Single and double mutations in a minibinder against inorganic pyrophosphatase

The target, inorganic pyrophosphatase: MADFNQILTPGDVDAGIINVVNEIPEGSCHKIEWNRKVAAFQLDRVEPAIFAKPTNYGFIPQTLDEDGDELDVLLITRQPLATGVFLEAKVIGVMKFVDDGEVDDKIVCVPADDRDTGNAYNSLADLPANLIKQIEFHFNNYKALKKPGSTKVTHWGDVEEAKEVIRESIKRWNER

The starting minibinder, 63 residues long: GSSPEDAQIEEDERIFLEILYLQLEQLEEKIANGDSPEEIEAKAEQIRDNIEFALDYLEQKRQ

The two are predicted to dock like this:
């Protein structure tokens, strides 16, 4: 398996086109994570099926967020995208998120060339209204059976706020 | 009066019902978007399995 942090850049952040590596397909309860120490995908745990991911879930190469992992993305497609597929994605917003008091924001994006649905999505306002509700409920509650109240979606930010989060994560990566 | 355990069970019930309701709305959107019968059937089966999970979980909590 190629080390994505050595072969892929974050992309063209100013243009809003980023590189994304998918970890967890939409609908999966397998918490699959890129382990950069061994350059491989690792199953961290199996979640209860009722907390299956509402979107594809992945990361931006060569980024470092405040929790010490690569910056996470929520990648929206109509069909699940397999683990380990990388793509160019269009940034459409950011979910500002806190987990146990730590910032853990998620960039919301679509494939840069999605001739099914995503080419029409340029901002969070273009998404189906029900999808935002599903994502927010999932992230507010997926730990609730063991740690009630430990997670919170605090704010939904636009494309410019998302780009700023990405730029800070690239800076952290470069200063590591 | 309910006990703290009864209040936790009620909260767990509310969380499960909200998840299931949102998943039903997702199923309705897949139908409206013209997703394949196989994708629609898989989502419906997921919802059924999640109902069974929730019922089993709540039964165990009352033990």
């Amino acid at each position: 398996m190629a080390d994505f942090n050595q072969i892929l850049t974050p992309g063209d952040v100013d243009a809003g086109i980023i590189n994304v590596v998918n970890e967890i397909p939409e609908g999966s309860c397998h918490k699959i994570e890129w382990n950069r120490k061994v350059a491989a995908f690792q199953l961290d745990r199996v979640e209860p099926a009722i907390f299956a991911k509402p979107t594809n879930y992945g990361f931006i190469p060569q980024t470092l967020d405040e929790d010490g992992d690569e910056l996470d993305v929520l990648l929206i497609t109509r069909q699940p995208l397999a683990t380990g597929v990388f793509l160019e994605a269009k940034v459409i917003g950011v979910m500002k998120f806190v987990d146990d008091g730590e910032v853990d924001d998620k960039i919301v994006c679509v494939p840069a060339d999605d001739r099914d649905t995503g080419n029409a999505y340029n901002s969070l306002a273009d998404l189906p209204a029900n999808l935002i509700k599903q994502i927010e409920f999932h992230f507010n509650n997926y730990k609730a059976l063991k740690k009630p109240g430990s997670t919170k979606v605090t704010h939904w930010g636009d494309v410019e706020e998302a780009k700023e989060v990405i730029r800070e994560s690239i800076k952290r990566w470069n200063e590591r | 009066g309910s006990s703290p355990e009864d209040a936790q069970i009620e909260e767990d019930e509310r969380i499960f019902l909200e998840i299931l309701y949102l998943q039903l709305e997702q199923l309705e959107e897949k139908i409206a978007n013209g997703d394949s019968p196989e994708e629609i059937e898989a989502k419906a089966e997921q919802i059924r399995d999640n109902i069974e999970f929730a019922l089993d979980y709540l039964e165990q909590k009352r033990q």

The site combined a target loop, including Pro48, Ala49, Ile50 and Phe51, with helical target residues from Asn130 to Leu145, among them Gln134, Phe137 and His138. Structures and effects on binding were all computed, and none was measured. Each mutant was compared with the baseline, the best design up to that point. The first baseline was the starting design, which could not be placed reliably on the target.

The E25D mutant was predicted to bind about as well as the baseline. Shortening this acidic side chain in the binder's first helix kept its charge and left the binder's placement uncertain.

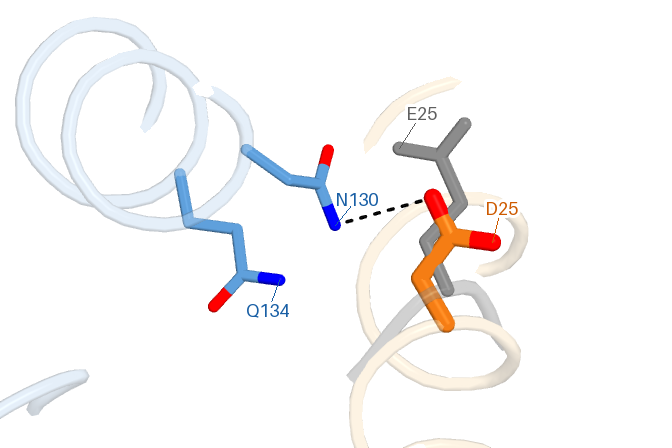
E25D, with the old side chain in gray, the new one in orange, and target Asn130 and Gln134 in blue. Throughout, dashed lines are the polar contacts of just the one model drawn; the text counts only contacts that most of the models share.

Introducing F16W gave no shift in predicted binding. With either aromatic residue at this first-helix position, there was no dependable pose from which to read contacts.

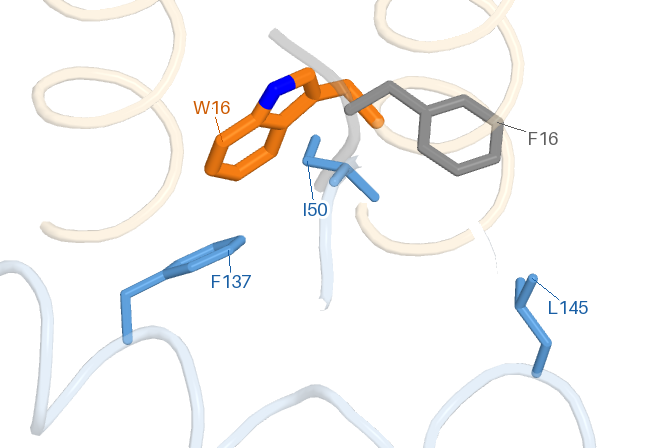
F16W, with target Ile50, Phe137 and Leu145.

With E18D and L22S together, modelled binding stayed put. This first-helix mutant did take up a pose, with its Asp18 against target Leu145 and its Ser22 grazing target Ala144 and Pro148. Those sparse contacts brought no advantage, and the pair was dropped.

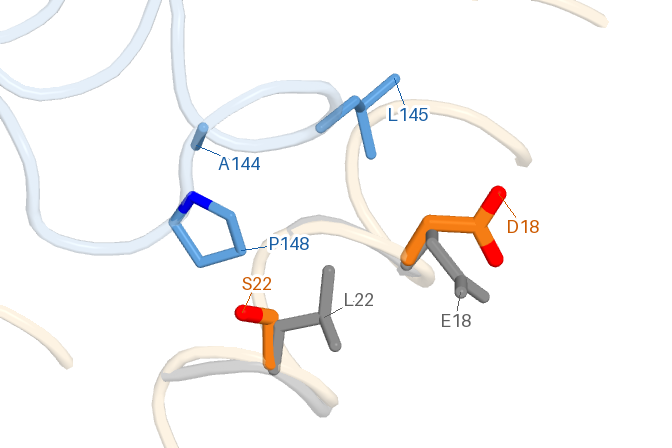
E18D and L22S, with the old binder laid onto the new pose beside target Ala144, Leu145 and Pro148.

The N50W mutant was expected to bind worse than the baseline. A small amide in the second helix became a bulky indole, but neither design had a reliable placement, so no contact explained the decline.

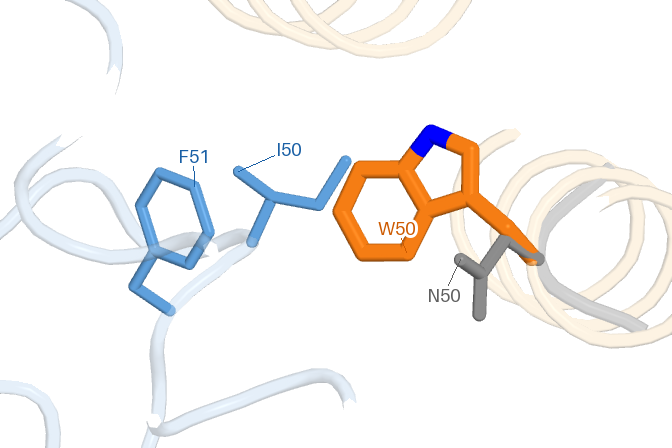
N50W, with the old binder laid onto the new pose beside target Ile50 and Phe51.

Introducing F16L brought a large improvement in predicted binding. The binder now settled into a defined position, with its Leu16 against target Ile50. Since neither phenylalanine nor tryptophan had achieved this, the position probably suited a hydrophobic side chain smaller than an aromatic ring. This mutant became the baseline.

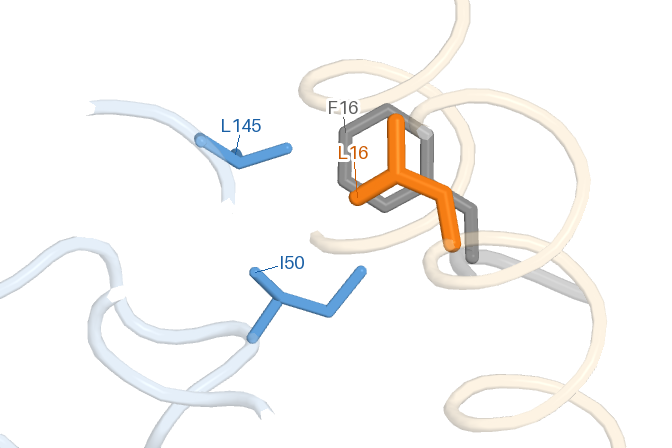
F16L, with target Ile50 and Leu145.

With L20A and L22F, both in the first helix, computed binding fell sharply. Binder Leu20 had rested on target Ile50, and alanine lost that contact, while binder Phe22 met the same target residues as the leucine before it: Lys133, Gln134 and Phe137. Target Arg78 gained a hydrogen bond to the backbone of binder Asn33 and a salt bridge to binder Asp35, but these did not compensate. Uncovering target Ile50 was a plausible cause, although neither mutation was tested alone.

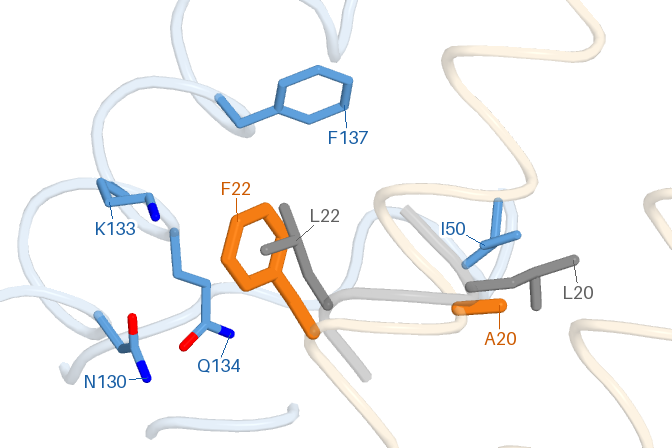
L20A and L22F, with target Ile50, Lys133, Gln134 and Phe137.

The I19Y mutant was predicted to bind better than the baseline. In the first helix, Tyr19 kept isoleucine's packing against target Ile50, Phe51 and Phe137 and added a hydrogen bond to target His138, though binder Ile15 lost touch with target Phe137. A ring tipped with a hydroxyl seemed well suited to a hydrophobic patch with a polar partner beside it. I19Y joined F16L in the baseline.

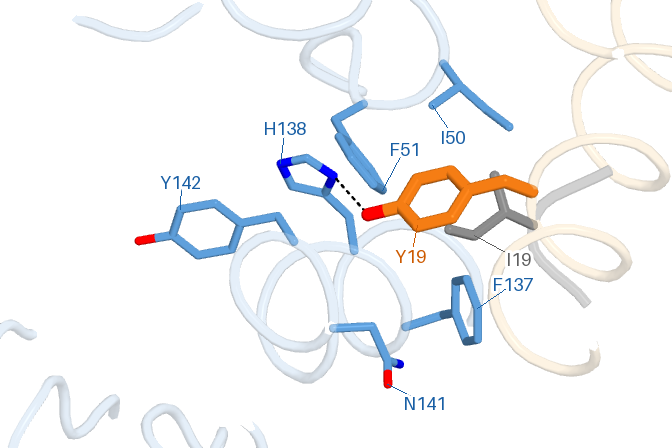
I19Y, with target Ile50, Phe51, Phe137 and His138.

Introducing I15W caused a steep decline in modelled binding. Binder Ile15, in the first helix, had lain against target Asn141, and with tryptophan the complex was no longer well defined. The indole may have been too large for the space.

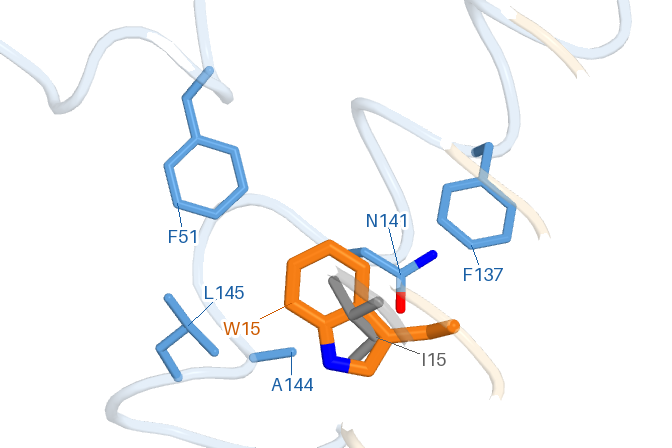
I15W, with target Phe51, Phe137, Asn141, Ala144 and Leu145.

With Y19L, predicted binding went down. Leucine still covered target Ile50, Phe51 and Phe137, and binder Ile15 regained target Phe137, but the hydrogen bond to target His138 was gone. This resembled the earlier isoleucine arrangement, suggesting that aliphatic packing could not replace tyrosine's ring and hydroxyl.

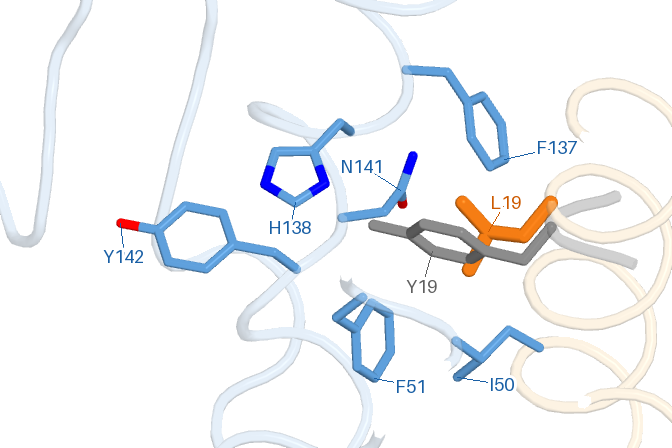
Y19L, with target Ile50, Phe51, Phe137 and His138.

The E18K mutant bound about as well as the baseline in the calculations and was not kept. Like glutamate, lysine at this first-helix position leaned on target Phe137, and binder Glu25 picked up a hydrogen bond to target Gln134. Tolerance of a charge reversal suggested that the contact relied on the side chain's carbon stem.

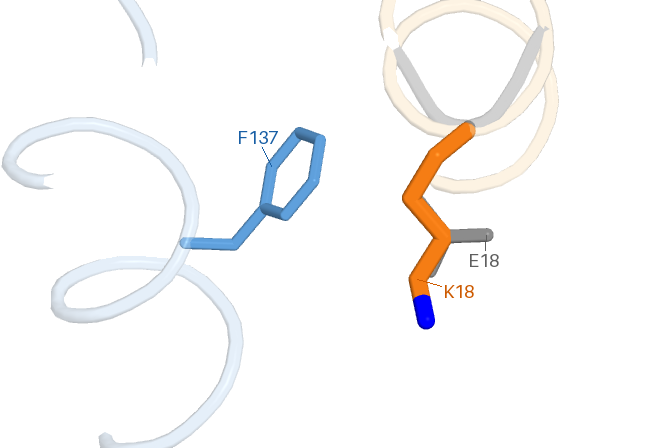
E18K, with target Phe137.

Introducing Q23W and F53E together produced a large drop in expected binding. In the baseline, Gln23 on the first helix had hydrogen-bonded to the backbone of target Ile50, while Phe53 on the second covered target Pro48 and Ile50. The mutant had no trustworthy placement. Added bulk, a charge against a nonpolar surface, or both could have been responsible.

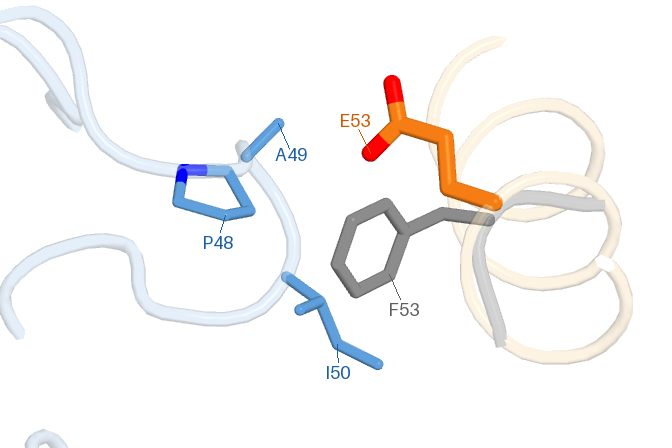
F53E, with the mutant laid onto the earlier design's pose beside target Pro48, Ala49 and Ile50.

With Y57L, computed binding fell a long way. Binder Tyr57, in the second helix, had packed against target Leu145, and with leucine the binder's position became uncertain. Keeping a hydrophobic side chain there was apparently not enough.

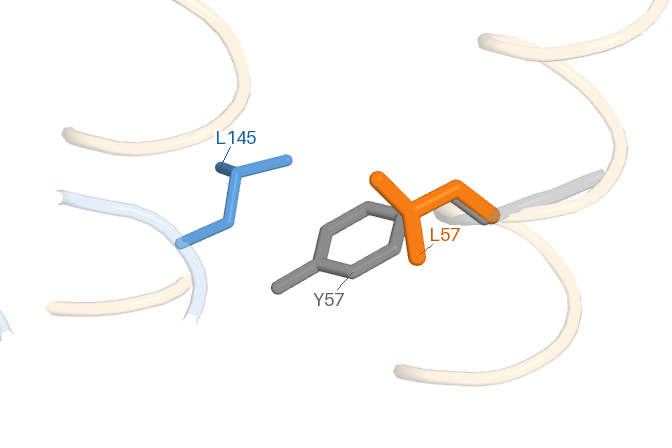
Y57L, with the mutant laid onto the earlier design's pose beside target Leu145.

The Y57S mutant was predicted to bind about as well as the baseline. Serine only brushed target Leu145, but binder Lys61 now packed against that residue and hydrogen-bonded to its backbone. This may have compensated for the missing ring, although the contacts did not show why leucine had fared so much worse. The baseline kept Tyr57.

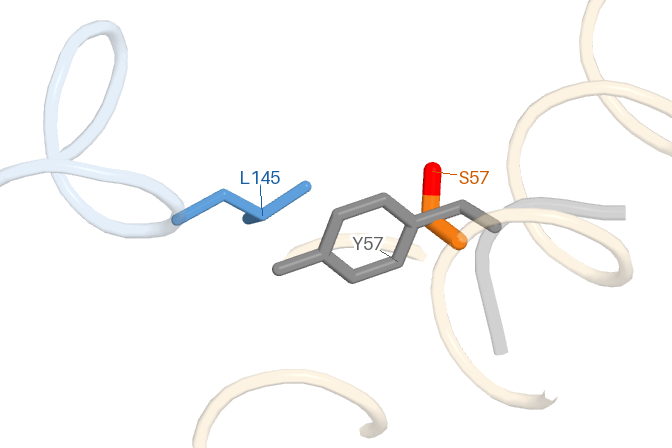
Y57S, with target Leu145.

Introducing F53L led to a severe decline in modelled binding. Without the binder's phenyl ring over target Pro48 and Ile50, no reliable pose remained. Aromatic faces pack well against proline, and leucine probably could not supply the same broad surface. Unlike the earlier double mutant, this one isolated the importance of binder Phe53.

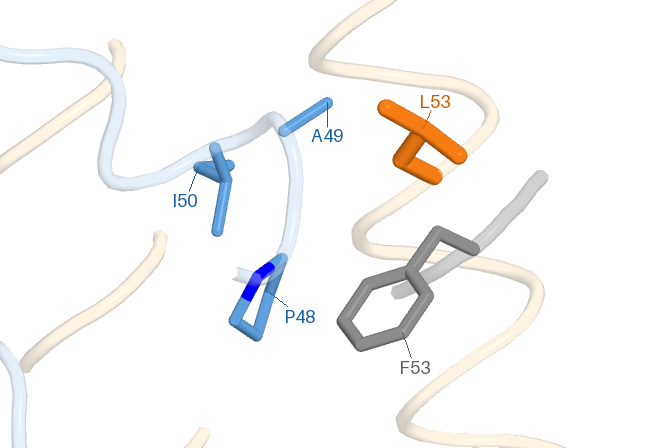
F53L, with target Pro48, Ala49 and Ile50.

With Q46Y, predicted binding held level. Binder Gln46, in the second helix, had hardly reached target Ala49, whereas tyrosine packed against it and hydrogen-bonded to its backbone. Added contacts did not guarantee a better design, and the mutation was set aside.

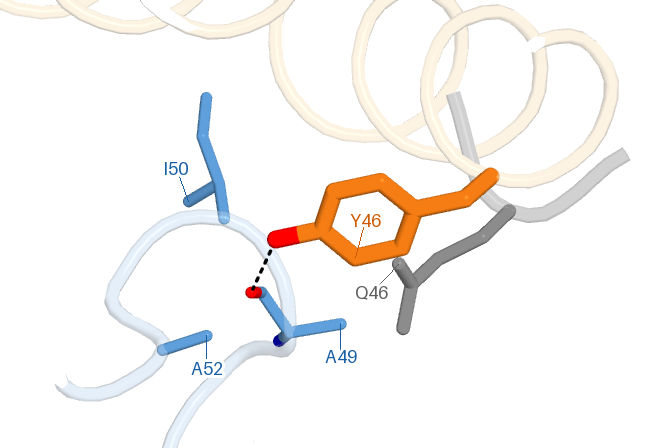
Q46Y, with target Ala49, Ile50 and Ala52.

The E18M mutant was expected to bind much as the baseline did. Methionine kept the contact with target Phe137, and binder Glu25 gained a hydrogen bond to target Asn130. Long acidic, basic and nonpolar side chains had now performed alike at binder position 18, and glutamate stayed.

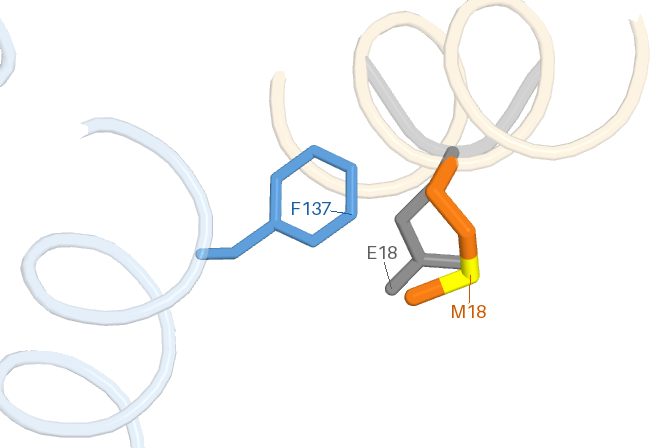
E18M, with target Phe137.

Introducing Y19V gave a decline in computed binding. Valine still touched target Ile50 and Phe137 but lost target Phe51 and the hydrogen bond to target His138. Binder Ile15 gained contact with both phenylalanines, apparently without making up for the tyrosine.

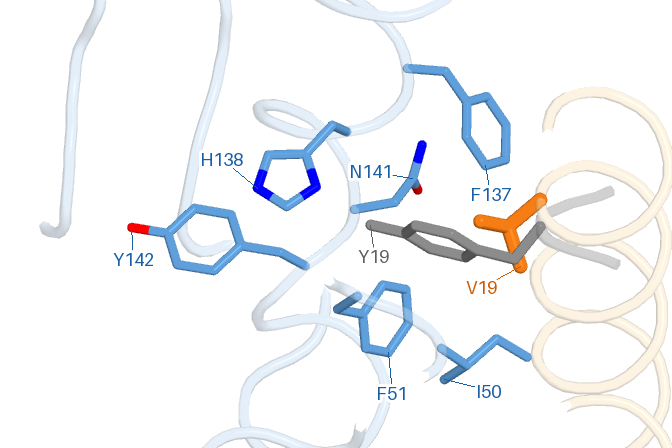
Y19V, with target Ile50, Phe51, Phe137 and His138.

With Q8A and Q23H, both in the first helix, predicted binding went up. Binder Ala8 gave up glutamine's contact with target Pro148, while binder His23 kept the hydrogen bond to the backbone of target Ile50 and added packing against that residue. Elsewhere, binder Tyr19 gained a hydrogen bond to the backbone of target Tyr142, binder Glu25 and Glu29 hydrogen-bonded to target Gln134, and binder Ile15 left target Asn141. Histidine's compact polar ring offered a plausible explanation, but the gain belonged to the pair, and both entered the baseline.

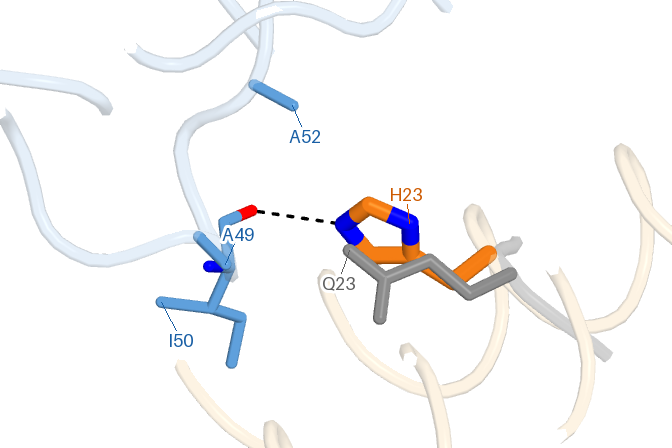
Q23H, with target Ala49, Ile50 and Ala52.

The H23Y mutant was predicted to bind worse than this baseline. Tyrosine made the same kinds of contact with target Ile50 as histidine had. However, binder Tyr19 lost its packing on target Asn141 and its hydrogen bond to target Tyr142, and binder Glu29 lost its bond to target Gln134, while binder Ile15 returned to target Asn141. The larger ring may have nudged the first helix, and histidine was retained.

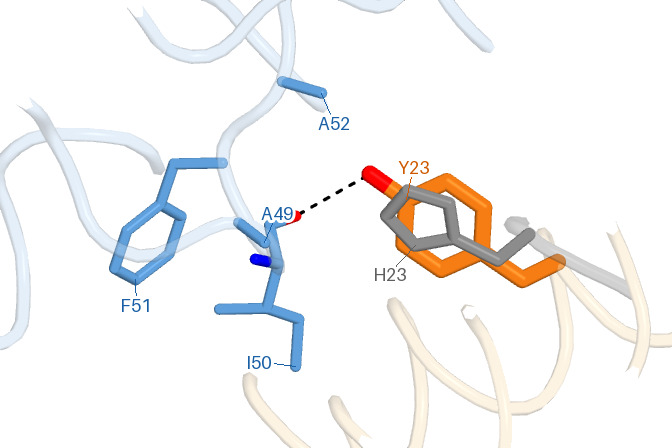
H23Y, with target Ala49, Ile50, Phe51 and Ala52.

The best design overall carried Q8A, F16L, I19Y and Q23H and was predicted to bind far better than the start: GSSPEDAAIEEDERILLEYLYLHLEQLEEKIANGDSPEEIEAKAEQIRDNIEFALDYLEQKRQ

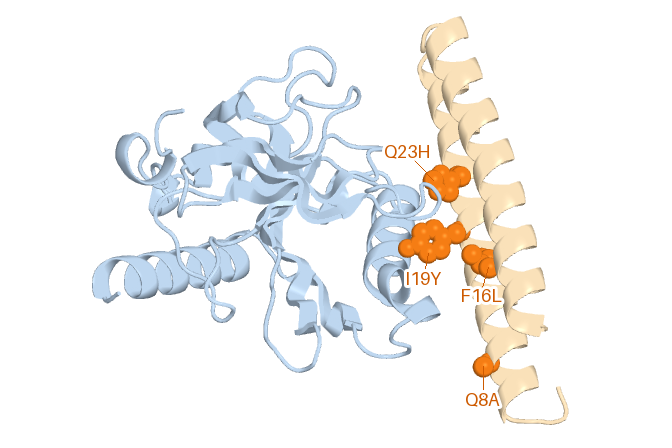
The whole final complex, with the target in pale blue, the binder in pale orange, and side chains that differ from the start as orange spheres.

The predictions favored a binder that surrounded target Ile50, here with its Tyr19, Leu20, His23, Asn50 and Phe53. At binder position 19 they preferred tyrosine, which combined packing with hydrogen bonding, to isoleucine, leucine or valine. Position 16, which finished against target Leu145, did best with leucine, and position 53 with an aromatic ring over target Pro48. At position 23 they favored histidine, introduced alongside Ala8, bonding to the target loop's backbone. Around this core, binder Asp12 and Tyr57 met target Leu145, and binder Glu25 and Glu29 reached target Gln134.

Binder positions 18 and 46 tolerated the changes tried. The predictions argued against aromatic residues at binder position 16, tryptophan at 15 or 50, tyrosine at 23, leucine at 53 or 57, and the paired mutations that removed Leu20 or Phe53 from the cluster around target Ile50.